User: The target is 2-C-methyl-D-erythritol 2,4-cyclodiphosphate synthase: MIRIGQSTDIHQLVIGRKCMLGGIEIPHEKGLLGHSDADVLLHVVGEAILGALGLGDLGDHFADTNSAYKDLNSATIVQYAVNLMKKKGYHIGNIDTIILCQAPKISPYKREIKDNIALLLEVSAEDVNIKATTGENLGFIGRGEGIMAQAAVLLVKNSI

The starting design is a 92-residue minibinder: GRRRRRRRGESREEIIEEFVREFRSFLKRFPAQFKSNLRLLDYLLEEKKRGDDEEIDEAIEIQLEAMENSVRNAVKYMIKLIRRAIEELKEA

A model of the two together, with the target as the first chain:
Amino acid sequence: MIRIGQSTDIHQLVIGRKCMLGGIEIPHEKGLLGHSDADVLLHVVGEAILGALGLGDLGDHFADTNSAYKDLNSATIVQYAVNLMKKKGYHIGNIDTIILCQAPKISPYKREIKDNIALLLEVSAEDVNIKATTGENLGFIGRGEGIMAQAAVLLVKNSI
Amino acid sequence: GRRRRRRRGESREEIIEEFVREFRSFLKRFPAQFKSNLRLLDYLLEEKKRGDDEEIDEAIEIQLEAMENSVRNAVKYMIKLIRRAIEELKEA
Repeated sequence: MIRIGQSTDIHQLVIGRKCMLGGIEIPHEKGLLGHSDADVLLHVVGEAILGALGLGDLGDHFADTNSAYKDLNSATIVQYAVNLMKKKGYHIGNIDTIILCQAPKISPYKREIKDNIALLLEVSAEDVNIKATTGENLGFIGRGEGIMAQAAVLLVKNSI
Repeated sequence: GRRRRRRRGESREEIIEEFVREFRSFLKRFPAQFKSNLRLLDYLLEEKKRGDDEEIDEAIEIQLEAMENSVRNAVKYMIKLIRRAIEELKEA
């Protein structure tokens, strides 16, 4: 039995923040705004897994009323989703991602991002794919106002 | 025959510099990740103190197993980085 999940999210780029994507710091004059590392790629990875399990979105699990959840590192969010997946008897088949980002360039960091996501998901790097595209100088992506990320994951029921 | 000795971005020095950069990057991010995992465990322990519940006990056990896996996978990853550098130096 297989299940699919997906997620899309956008985080604002601002001066004075680190640009963290997939757990990897990418040198840039702006970084992502939010609590903790604000890693939009890891957020959509974790949320896609929750979606494939039928367990809602990140907000359903990390309510603002609980301060312990509010400032969690994005890797913890991903590991939380992986733990729920394991408890329900599933493993990851593969995951595909897209980063929409005018600047910085993502290409030099794709291997490291891929390896780190594979580490967090406990899968082979061959099962993780990282795509990057610009906004073609259009819209908020093209103006460097934000980064958008998308993820799609396939979960497979564990055997017998 | 002349092998790949032309310093086209894969000199021995460049291989070592990339290894150091990647290893330092990991050593910077993993402690932050693990501290965040401890914060979640701290929260679960506070919930247990407020009301003993089998679901809280199960959540604590799952969190500890997740932390064990996180350490195991971190060690595997550091070994992977070291081995990649060793193999690349053999080809340089």

What is the site like?

Model: Two binder helices lie across a mostly helical surface, with target Tyr69 and Thr76 in one part and a charged patch of target Arg111, Glu112 and Asp115 in another. All structures and binding outcomes here are computed, not measured.

User: What does lysine in place of Asn73 do, in binder helix 2?

Model: Predicted affinity is much lower. Lysine keeps asparagine's contact with target Leu119 and also reaches Glu122, so the contacts do not explain the drop.

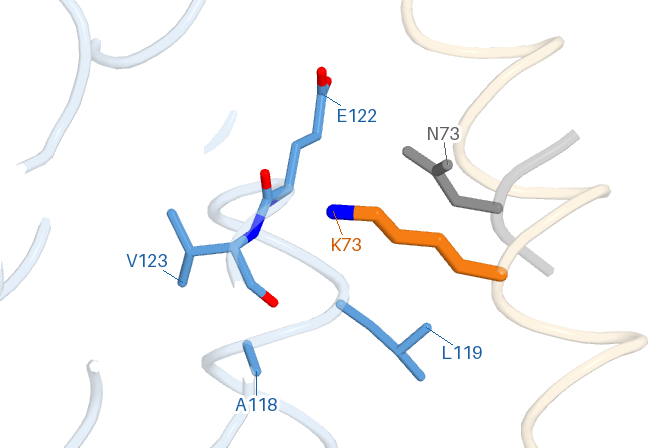
Lysine (orange) in place of Asn73 (gray), with target residues including Leu119 and Glu122 in blue. Only one of the repeated predictions is pictured each time, with dashes for its possible hydrogen bonds; some don't hold up in repeat predictions, and the text doesn't count them.

User: And tryptophan in place of Arg29, in helix 1?

Model: It is a far poorer predicted binder. Arginine touches target Ile24, forms a salt bridge with Glu112 and hydrogen-bonds to Asn116. Tryptophan only rests against target Asn116 and Leu119, suggesting that bulk cannot replace those polar links.

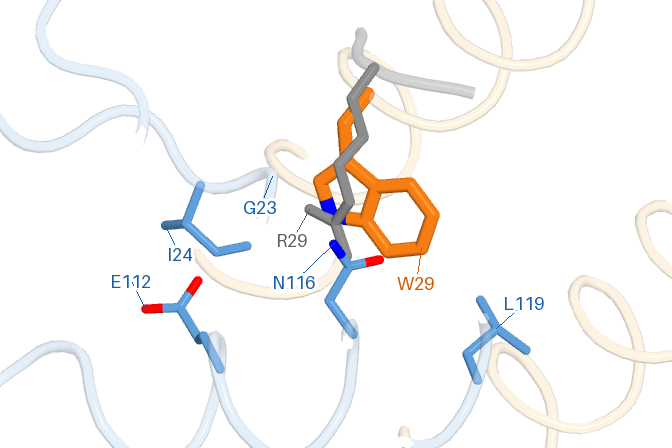
Tryptophan in place of Arg29, near target Glu112, Asn116 and Leu119.

User: What about threonine in place of Ser36, leucine in place of Tyr43 and arginine in place of Tyr77?

Model: The design is far inferior by the score. Originally, Ser36 hydrogen-bonds to target Asn73 and Thr76, Tyr43 to target Asn66, and Tyr77 lies against target Asp115 and Leu119. The variant has no reliably modelled position, so the cause is unclear.

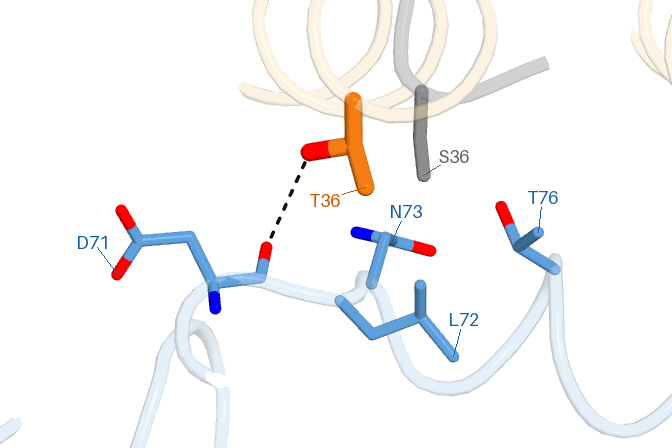
Threonine in place of Ser36, with target Asn73 and Thr76.

User: Lysine in place of Glu22, lysine in place of Asn73 and glutamate in place of Tyr77?

Model: This is expected to be a much weaker binder, and its placement is too uncertain to read contacts. Lysine may repel target Arg111, Glu22's salt-bridge partner, and glutamate may repel target Asp115, though the substitution at 73 is costly even alone.

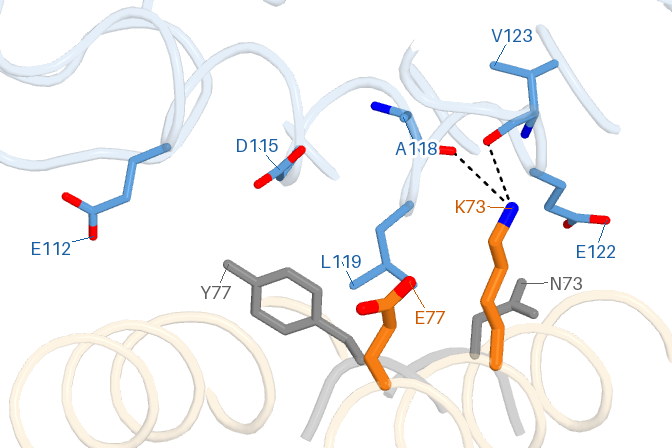
Lysine in place of Asn73 and glutamate in place of Tyr77, with target Asp115, Leu119 and Glu122.

User: How about aspartate in place of Leu40, alanine in place of Glu58 and arginine in place of Lys80?

Model: Predicted affinity is about the same. Leu40's packing against target Tyr69 and Thr76 goes, as do salt bridges from the other two positions to target Lys87 and Asp115. The binder shifts and its Tyr43 meets target Ser67 and Lys70, perhaps compensating. The starting design stays.

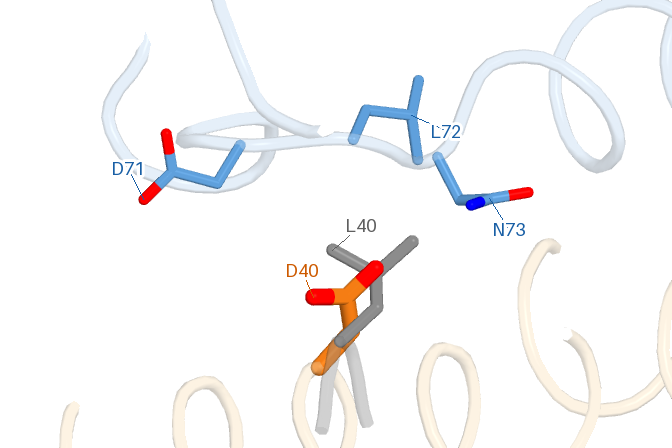
Aspartate in place of Leu40, near target Asp71, Leu72 and Asn73, with the old binder overlaid on the new pose.

User: Proline in place of Ala32, in helix 1?

Model: The two designs are roughly level by the score, and proline is not kept. Either residue only grazes target Asn73.

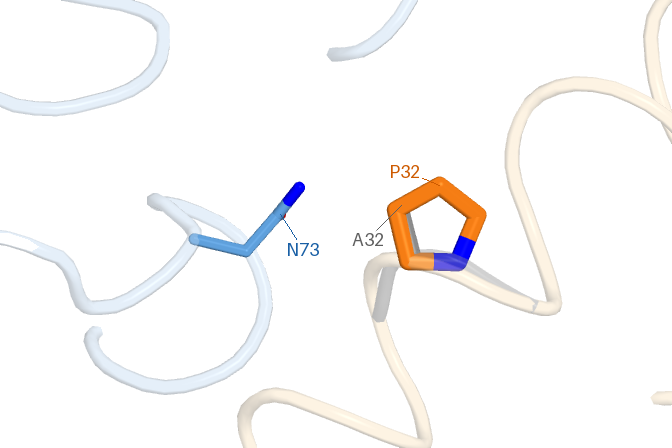
Proline in place of Ala32, beside target Asn73.

User: Leucine in place of Glu22, arginine in place of Glu58 and arginine in place of Tyr77?

Model: Predicted affinity is far lower, and no dependable pose emerges. Removing the glutamates that pair with target Arg111 and Lys87 may contribute, as may losing the tyrosine ring, but this trial cannot separate them.

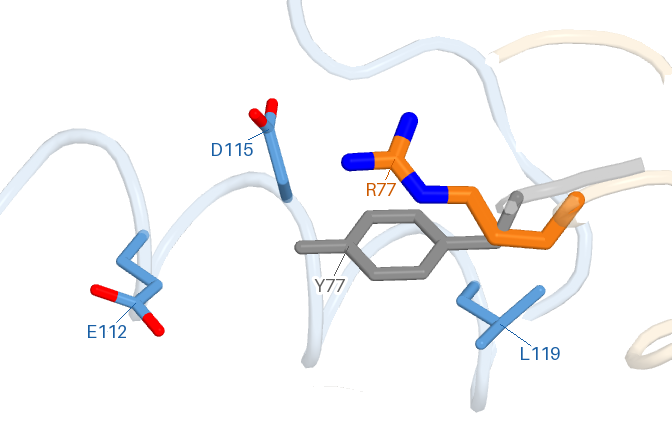
Arginine in place of Tyr77, with target Glu112, Asp115 and Leu119.

User: Just aspartate in place of Glu58, in helix 2?

Model: It is a comparable predicted binder and is not carried forward. The shorter side chain loses the salt bridge to target Lys87, which therefore seems dispensable.

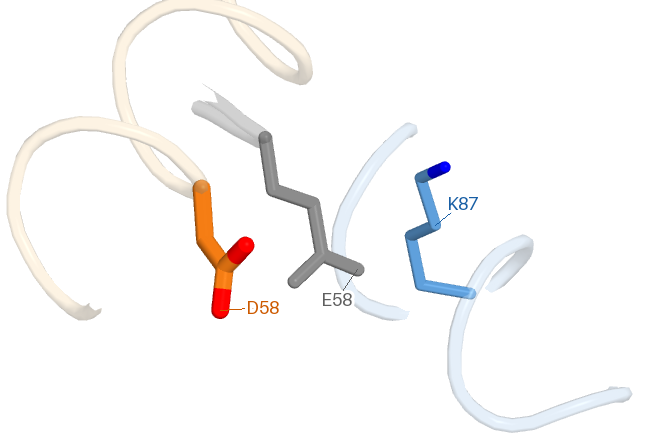
Aspartate in place of Glu58, with target Lys87.

User: Leucine in place of Arg29?

Model: A much weaker binder is expected. Leucine merely brushes target Gly23 and Asn116, and the salt bridges from binder positions 18, 21, 22 and 29 all disappear. As with tryptophan, arginine's charge and hydrogen bonding appear to be missed.

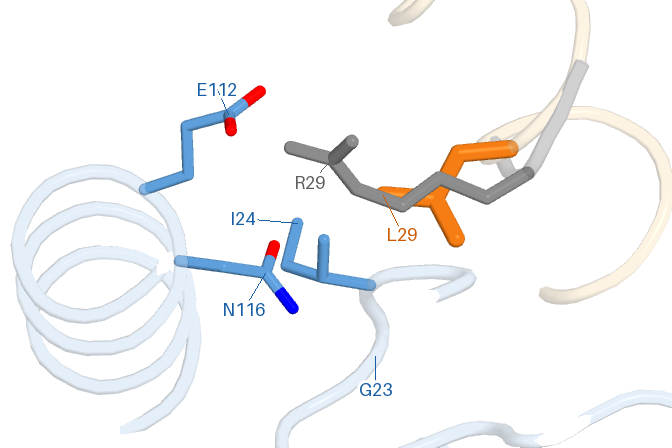
Leucine in place of Arg29, with target Gly23, Glu112 and Asn116.

User: Phenylalanine in place of Leu44, in helix 1?

Model: This is a better predicted binder. Leucine has no lasting contact, whereas the larger ring reaches target Tyr80. That aromatic packing probably outweighs the lost salt bridge from binder Lys80 to target Asp115. This becomes the best design so far, on which further substitutions build.

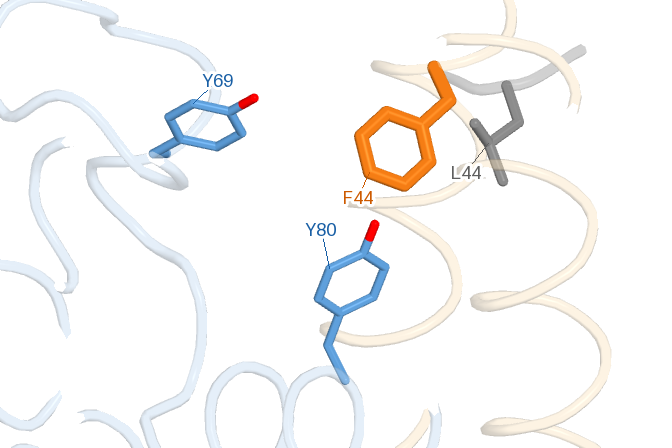
Phenylalanine in place of Leu44, with target Tyr69 and Tyr80.

User: Aspartate in place of Gly1, asparagine in place of Ser36 and valine in place of Ile62?

Model: Against the best design so far, predicted affinity is much lower. Position 1, in a loop, hardly engages either way, and asparagine preserves serine's hydrogen bonds. Ile62 nestles against target Tyr80, Asn83, Leu84 and Lys87, while the smaller valine only skims Asn83. Lost packing is a plausible cause, though not isolated.

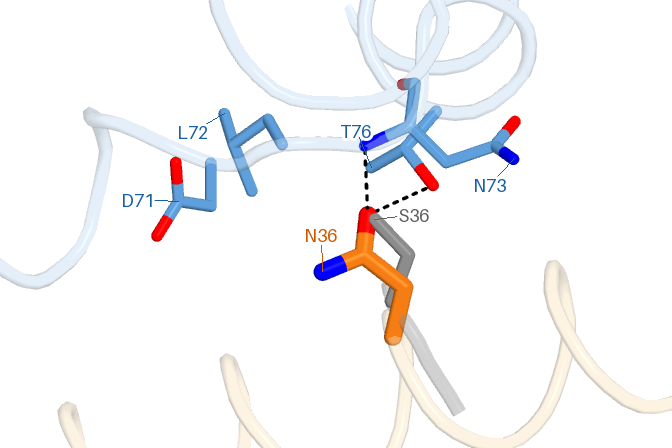
Asparagine in place of Ser36, near target Leu72, Asn73 and Thr76.

User: Glutamine in place of Arg4, histidine in place of Glu18 and isoleucine in place of Leu40?

Model: By the score, this is far inferior. Loop position 4 stays out of contact, and histidine loses Glu18's salt bridge to target Arg111. Leu40 fits against target Phe62, Tyr69, Leu72 and Thr76, but isoleucine retains only Leu72, so side-chain shape may matter. Hydrogen bonds from binder Ser36 and Asn37 are also lost.

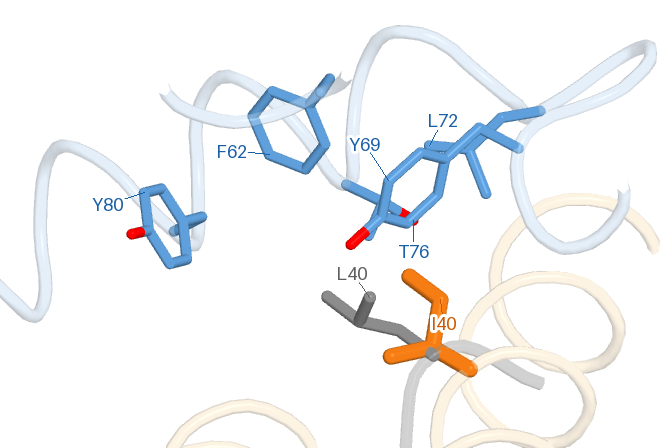
Isoleucine in place of Leu40, with target Phe62, Tyr69, Leu72 and Thr76.

User: Tyrosine in place of Glu22, glutamine in place of Phe26 and lysine in place of Glu65?

Model: That gives a poorer predicted binder. Tyrosine trades a salt bridge with target Arg111 for a hydrogen bond and packing, glutamine nearly loses phenylalanine's contact with target Leu119, and lysine gives up a faint touch on target Asn83. The binder also moves, further blurring the cause.

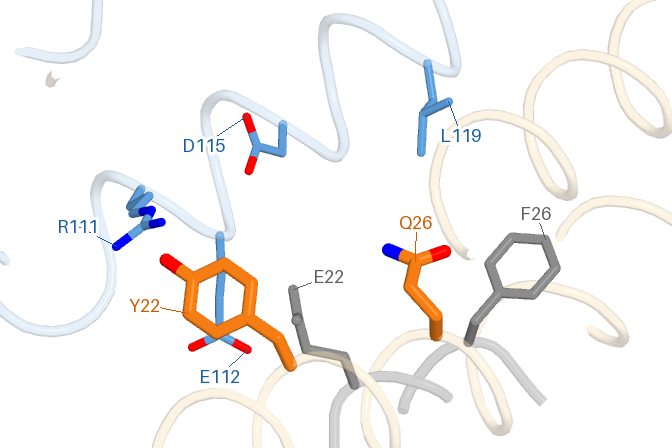
Tyrosine in place of Glu22 and glutamine in place of Phe26, with target Arg111, Glu112 and Leu119.

User: Tyrosine in place of Ala32, phenylalanine in place of Glu65 and isoleucine in place of Asn69?

Model: It is expected to be a far weaker binder. Neither new ring finds substantial contact. Isoleucine cannot make Asn69's hydrogen bond to target Asn83 and instead lies against the charged Glu122, possibly a poor exchange.

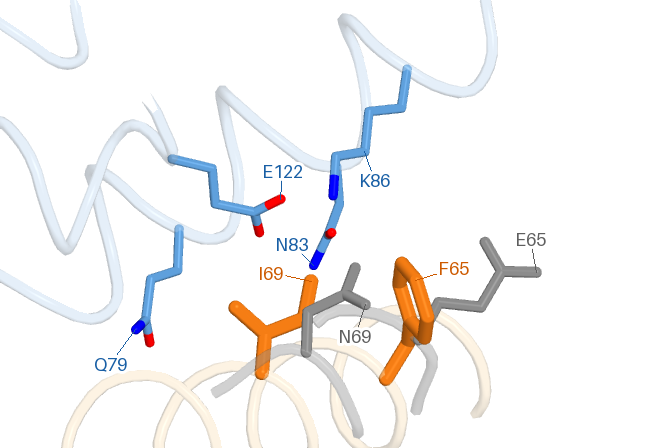
Isoleucine in place of Asn69 and phenylalanine in place of Glu65, with target Asn83, Lys86 and Glu122.

User: Alanine in place of Ser25, leucine in place of Ala32 and lysine in place of Arg39, all in helix 1?

Model: Predicted affinity is higher. Alanine loses a hydrogen bond to target Glu112, position 32 still only grazes target Asn73, and lysine exchanges a hydrogen bond to the target Asp71 backbone for packing against Leu72. That packing or alanine's preference for helices might help, but neither is isolated. All three are carried forward.

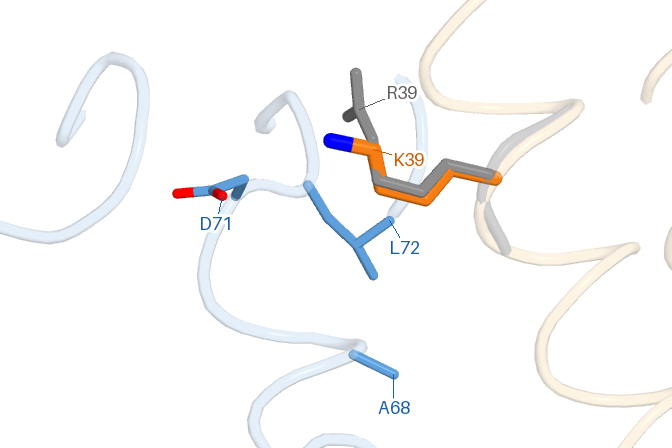
Lysine in place of Arg39, near target Ala68, Asp71 and Leu72.

User: Glutamine in place of Asn69, in helix 2?

Model: This is inferior by the score to the best design so far. The longer amide loses the hydrogen bond to target Asn83 and touches Glu122, as isoleucine does, suggesting that asparagine's length and polarity both suit this spot.

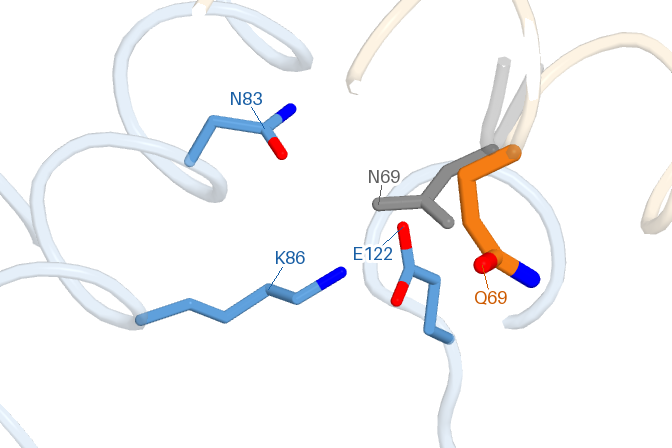
Glutamine in place of Asn69, with target Asn83 and Glu122.

User: Which design is best overall?

Model: It has alanine in place of Ser25, leucine in place of Ala32, lysine in place of Arg39 and phenylalanine in place of Leu44. It is a far better predicted binder than the start, with a confidently modelled interface: GRRRRRRRGESREEIIEEFVREFRAFLKRFPLQFKSNLKLLDYFLEEKKRGDDEEIDEAIEIQLEAMENSVRNAVKYMIKLIRRAIEELKEA

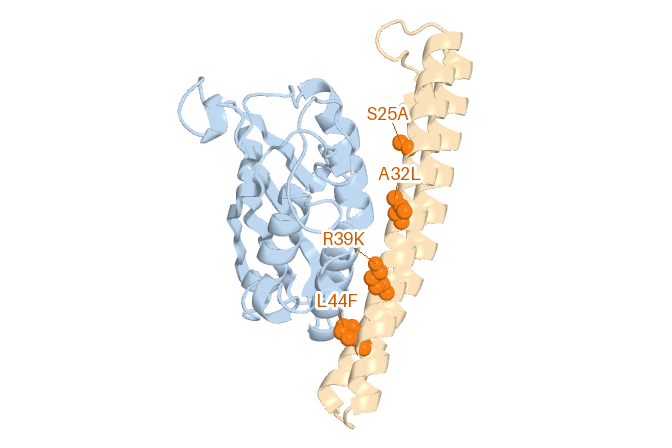
The final complex, with the target pale blue, the binder pale orange and the substituted side chains as orange spheres.

User: What does this target want from a binder?

Model: The predictions favor hydrophobic packing around target Tyr69 and Tyr80, supplied by binder Leu40, Tyr43, Ile62 and an aromatic ring at 44. Beside it, they favor short polar side chains: Ser36, Asn37, Ser70 and Asn69 hydrogen-bond along target Asn73, Thr76, Gln79 and Asn83. Around the charged patch, they favor Arg29 reaching target Asn116, glutamates at 18 and 22 facing target Arg111, and the rings of Phe26 and Tyr77 against target Leu119.

Single substitutions argue against hydrophobic residues at binder position 29, lysine at 73 and glutamine at 69. Charge at 77, valine at 62, isoleucine at 40 and replacing Glu22 also look unfavorable, but that evidence comes only from combined substitutions.